Client: How can a minibinder cover a helical surface where oily side chains lie among lysines, arginines and glutamates? That is the problem posed by bacterial Csm2, a CRISPR system Cms protein.

The target sequence is: MHCTAGAVITKRRNSMGFYYDDAGNLRDGLLDKDAEQYAISFVNDREKQLNSNQLRRFYNECKSLERRFEFSCQQSNDEQSQEIAFLKVLPLLKMLKAKVSYATNPSNKKIPQSFAKWLNSSIDEVNNEQDFRAFLLSFEAVVGFCYGNGIAKVR

The starting binder is: DEEEEEERIRAMLEAFGEMVELLKELKEELKEFRRRHRGESGGELRRFVQQLFREAVREMFREFREFMEEEEEEDEEDEEDEDEDEDR

Consultant: It has to bury nonpolar surface while leaving charges paired or in water, here using two helices. Every structure and binding effect we discuss is computed, not measured.

Client: The start is our working design. What about M12F, where a helix 1 methionine grazes target Y102?

Consultant: It is predicted to be neutral. Phenylalanine also only grazes Y102, probably adding little buried surface. We keep methionine.

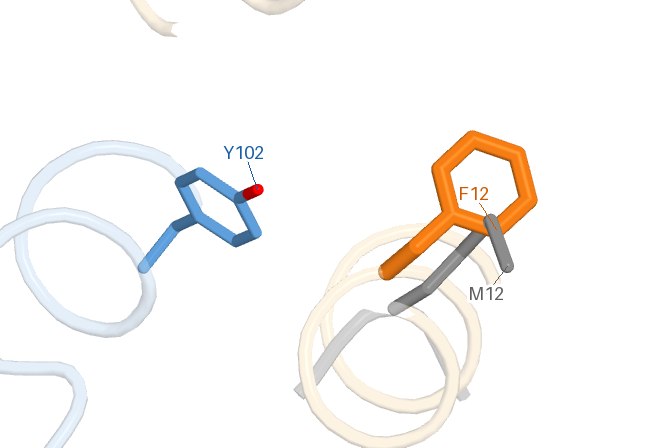
M12F beside target Y102, with the old side chain gray, the new one orange and target residues blue. Here and below, any dashes link polar atoms that lie close in one sampled model; the text goes by what most predictions agree on, which may be fewer bonds.

Client: And L30V, further along helix 1, where leucine lightly touches target L87?

Consultant: That is predicted to be very damaging. The mutant cannot be placed reliably, and so slight a contact hardly explains it. Valine's poorer fit to helices may contribute.

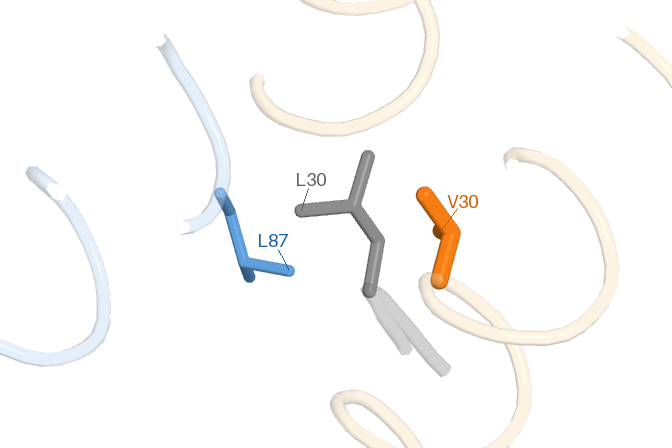
L30V with target L87.

Client: Binder H37 rests against target Q80 and hydrogen-bonds to E83. What does H37A do?

Consultant: The change is predicted to be strongly deleterious, leaving no dependable arrangement. Alanine lacks histidine's reach and polar atoms, which may matter here.

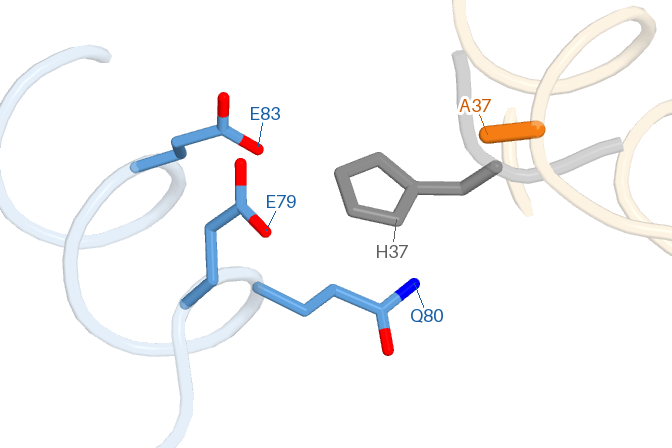
H37A laid onto the earlier design's pose, with target E79, Q80 and E83.

Client: What about F33L with R36T? Binder F33 nestles among target Q80, E83, I84 and L87, while R36 forms a salt bridge with E83.

Consultant: The pair is predicted to be very harmful. No convincing complex emerges. Losing the ring, the charge or both could be responsible.

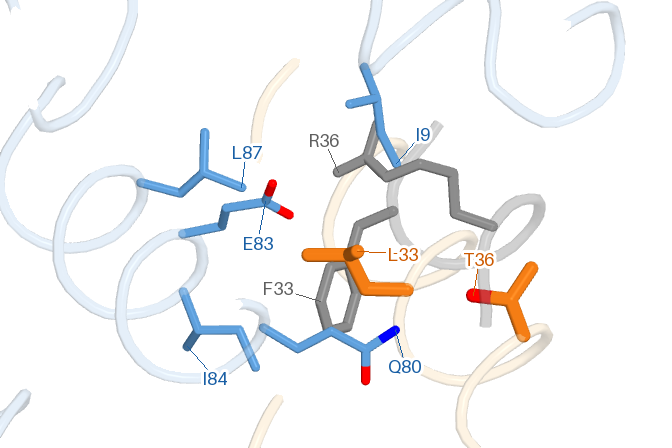
F33L and R36T with target I9, Q80, E83, I84 and L87.

Client: Take R8G with E32R, in helix 1. R8 hydrogen-bonds to target Y102, and E32 brushes target R13.

Consultant: Together they are predicted to be harmless, without improving the working design. G8 skims target N105 and S107, and R32 finds no lasting partner. The hydrogen bond seems dispensable, though new helix 2 contacts may compensate.

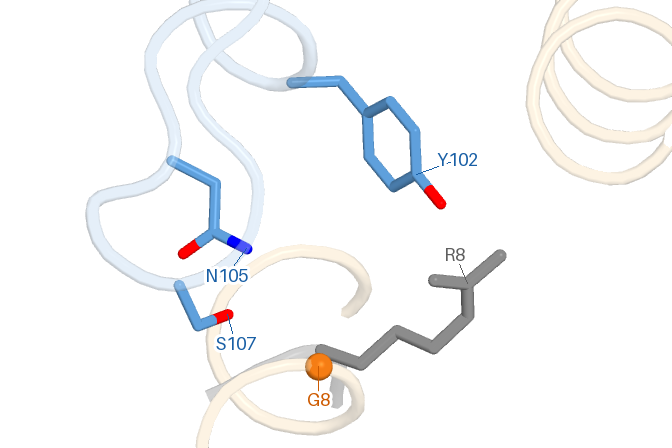
R8G with target Y102, N105 and S107.

Client: And E25R with F67Y? Binder E25 pairs with target K94, and F67 in helix 2 lies against target R57, K99 and Y102.

Consultant: This mutant is predicted to be severely damaging, and its placement is uncertain. Arginine might repel K94, or the added hydroxyl might fit poorly; the effects cannot be separated.

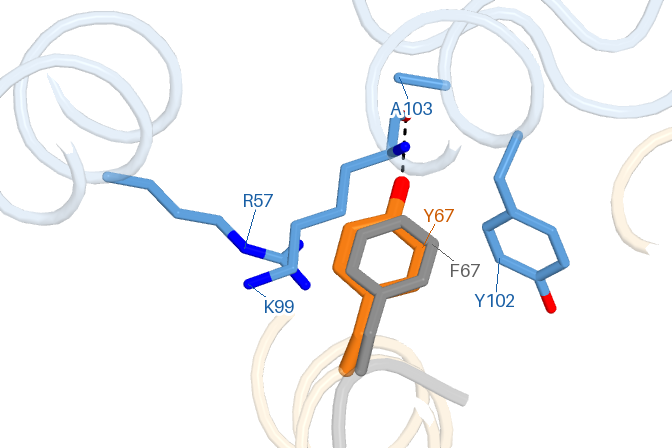
F67Y with target R57, K99, Y102 and A103.

Client: How about E7K with E29S? Binder E7 touches target loop residues N105 and S107, and E29 meets target L87.

Consultant: The combination is predicted to be tolerated, but is not carried forward. The binder shifts, with K7 against S107 and S29 faintly touching target I9 and L90. Neither glutamate appears essential.

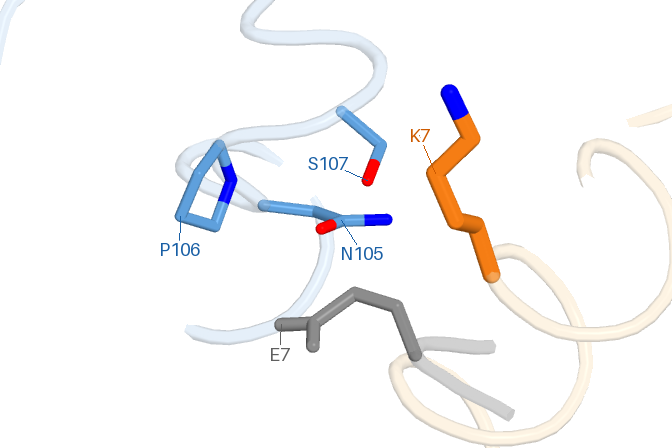
E7K with target N105, P106 and S107.

Client: In helix 2, E63 pairs with target K99 but sits near the like-charged E61, and M68 touches target Y102. What of E63M with M68I?

Consultant: That is predicted to be harmful. M63 reaches target L92 and M95, and I68 retains Y102, but binder A11 loses Y102 and L22 loses M95. The missing salt bridge or altered packing could explain it, with neither change isolated.

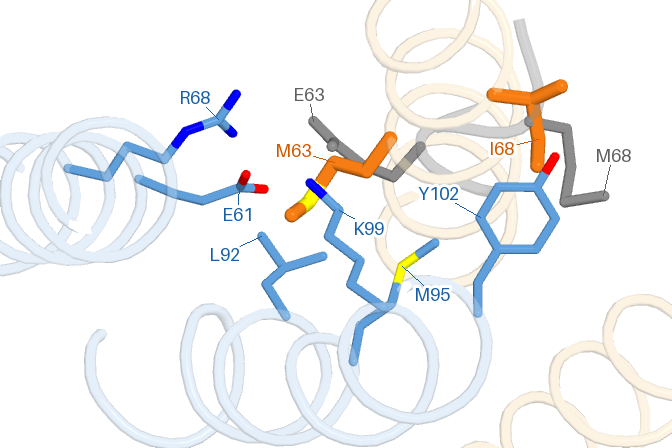
E63M and M68I with target E61, R68, L92, M95, K99 and Y102.

Client: What does L30Q do to the binder leucine that brushes target L87?

Consultant: It is predicted to be highly deleterious, with no trustworthy placement. Glutamine suits helices, so helix preference cannot explain both substitutions here. Leucine's nonpolar shape may support the local packing.

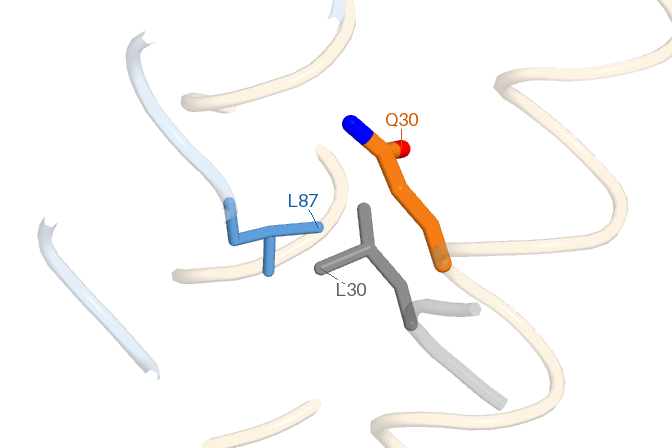
L30Q with target L87.

Client: And E32D with F33H? Binder E32 skims target R13, and F33 covers target Q80, E83, I84 and L87.

Consultant: These are predicted to be very damaging together, leaving the binding geometry unresolved. Histidine may be too polar for I84 and L87, while aspartate could weaken the helix.

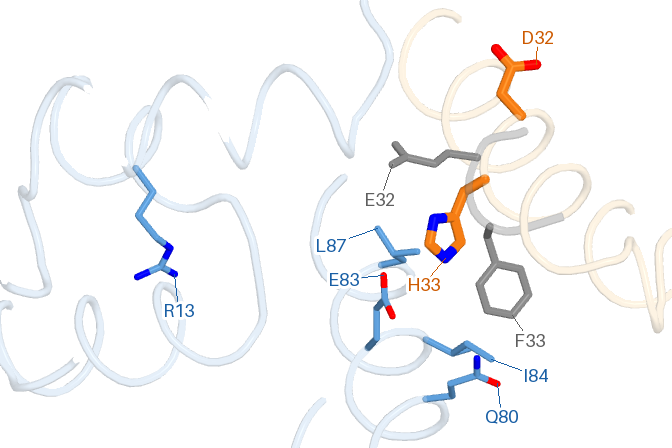
F33H and E32D with target R13, Q80, E83, I84 and L87.

Client: Midway along helix 1, L22 lies against target K94 and M95. What about L22I?

Consultant: It is predicted to be strongly beneficial, and becomes the working design. I22 meets target P91 and K94, and binder E40 gains a hydrogen bond to target Q80. Branching closer to the backbone may fit the surface beside the proline better.

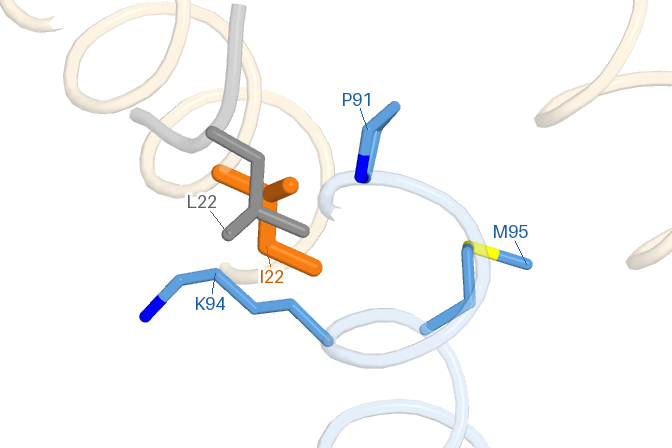
L22I with target P91, K94 and M95.

Client: In this design, E70 in helix 2 forms a salt bridge with target R57. How does E70Q fare?

Consultant: The change is predicted to be neutral, so E70 stays. Glutamine holds no steady contact, suggesting that this bridge contributes little.

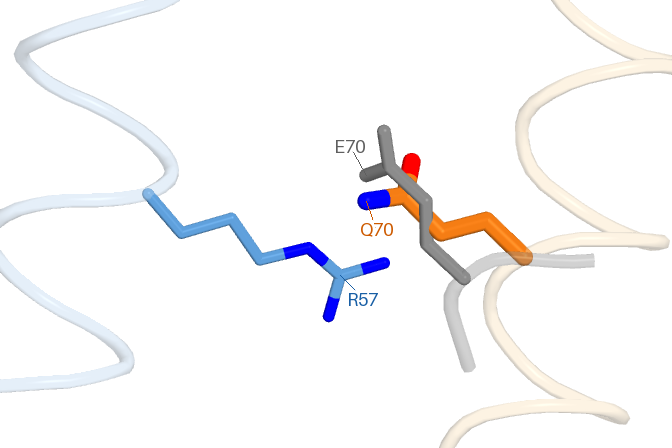
E70Q with target R57.

Client: What of E18M with L26T, in helix 1? E18 touches target A98 and hydrogen-bonds to its backbone and to S101; L26 rests on target P91.

Consultant: The pair is predicted to be helpful, and both join L22I in the working design. M18 lies along target K97, A98 and S101, T26 only grazes P91, and binder E40 loses its hydrogen bond. Methionine may be easier to bury than glutamate, but neither change can take sole credit.

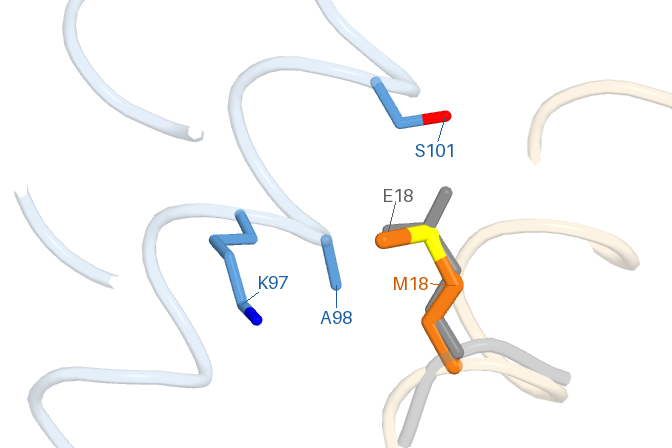
E18M with target K97, A98 and S101.

Client: And E63Q alone, at the binder glutamate between target K99 and E61?

Consultant: That is predicted to be harmless, and we retain E63. Q63 hydrogen-bonds to K99, so relief from E61's repulsion may offset the lost salt bridge.

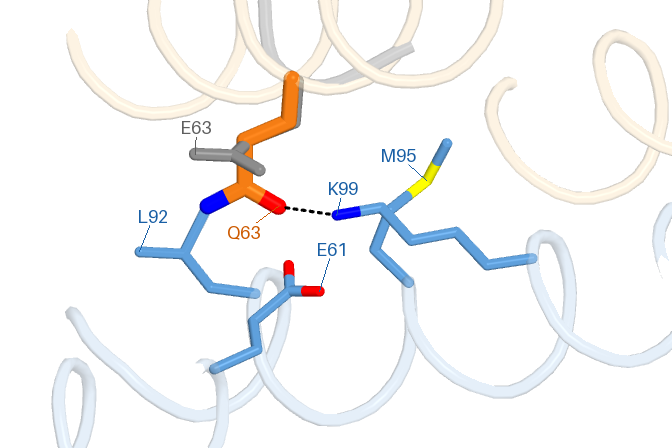
E63Q with target E61, L92, M95 and K99.

Client: What happens with F33A, at the binder ring contacting target Q80, E83, I84 and L87?

Consultant: It is predicted to be very harmful. Alanine scarcely reaches L87, and the binder shifts. Despite some new contacts, binder I22, F48 and L52 lose target P91, I84 and K88, respectively. This single change suggests that the ring seats both helices.

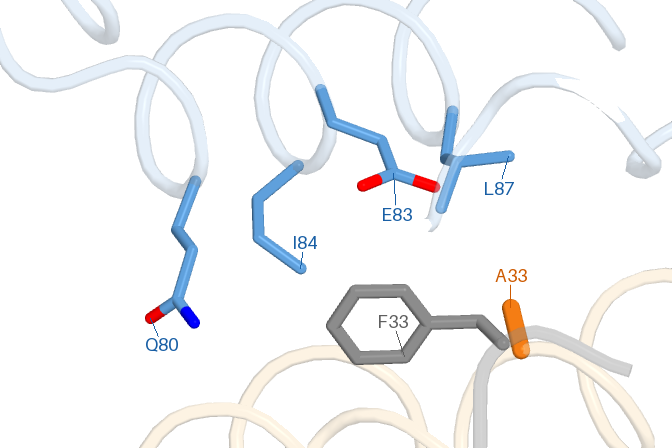
F33A with target Q80, E83, I84 and L87.

Client: Consider M19N with F33Y. Binder M19 touches target M95, and F33 occupies that same patch.

Consultant: This mutant is predicted to be deleterious. N19 still meets M95, while Y33 hydrogen-bonds to Q80 and keeps E83 and L87, but not I84. Binder M60 and E71 also lose contacts. A polar amide against methionine may be costly, although that change is not isolated.

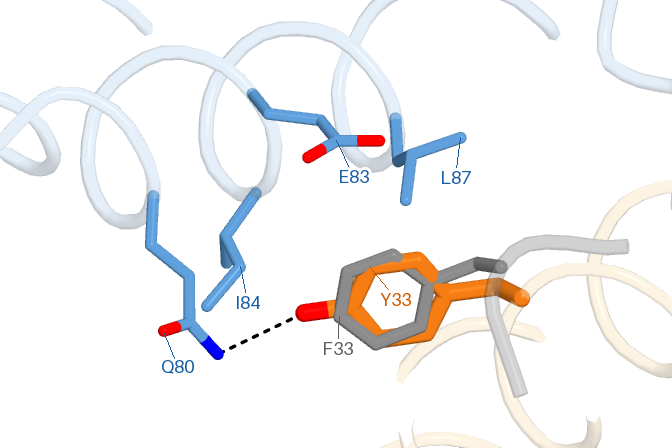
F33Y with target Q80, E83, I84 and L87.

Client: And F33Y with H37N, where both original binder residues contact target Q80 and E83?

Consultant: They are predicted to be tolerated, leaving the working design unchanged. Y33 hydrogen-bonds to Q80 and covers E83, I84 and L87, while N37 just brushes Q80. So tyrosine can serve here, and histidine is replaceable in this setting, perhaps because the new hydrogen bond compensates.

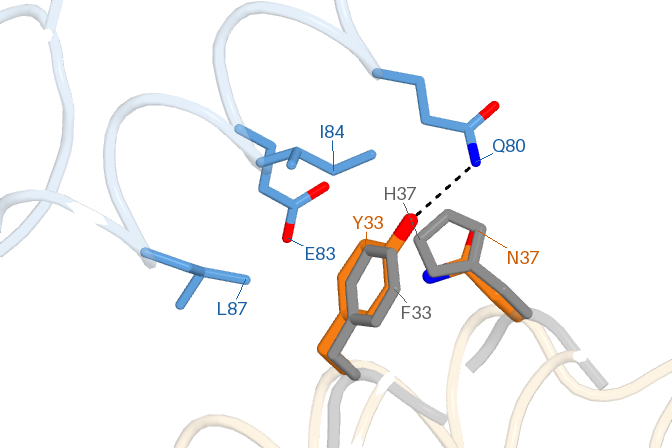
F33Y and H37N with target Q80, E83, I84 and L87.

Client: Which design is best overall?

Consultant: The one carrying E18M, L22I and L26T, predicted to be far better than the start, with a confidently modelled interface.

Its sequence is: DEEEEEERIRAMLEAFGMMVEILKETKEELKEFRRRHRGESGGELRRFVQQLFREAVREMFREFREFMEEEEEEDEEDEEDEDEDEDR

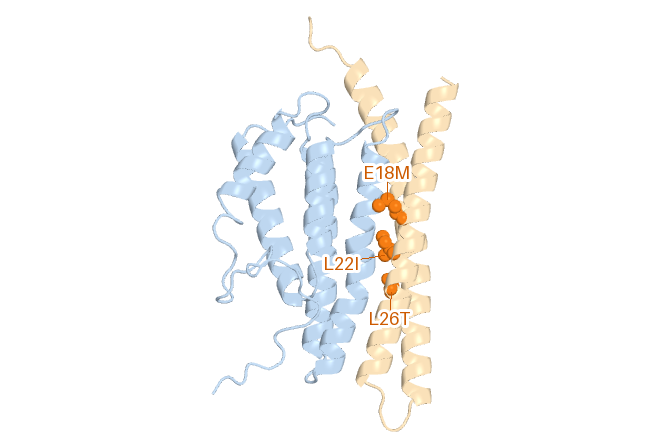
The whole final complex, with the target pale blue, the binder pale orange and side chains differing from the start as orange spheres.

Client: What does this target want from a binder?

Consultant: The predictions favor nonpolar contacts along helix 1: isoleucine at 22 against target P91, K94 and M95, leucine at 30 beside L87, and a large aromatic ring at 33 over I84 and L87. They favor binder M18 and T26 as a pair, and probably methionine at 19 and a polar side chain at 37.

On helix 2, the modelled interface puts M60 and F64 against target M95, and F67 and M68 against target Y102. Complementary charges surround them: binder E25 with target K94, R36 with E83, and E71 and D75 with K110. Binder positions 63 and 70 each accept glutamine.

The predictions argue against valine or glutamine at 30 and alanine at 33 or 37. They also disfavor F33L with R36T, E32D with F33H, E25R with F67Y, E63M with M68I, and M19N with F33Y, though only as pairs.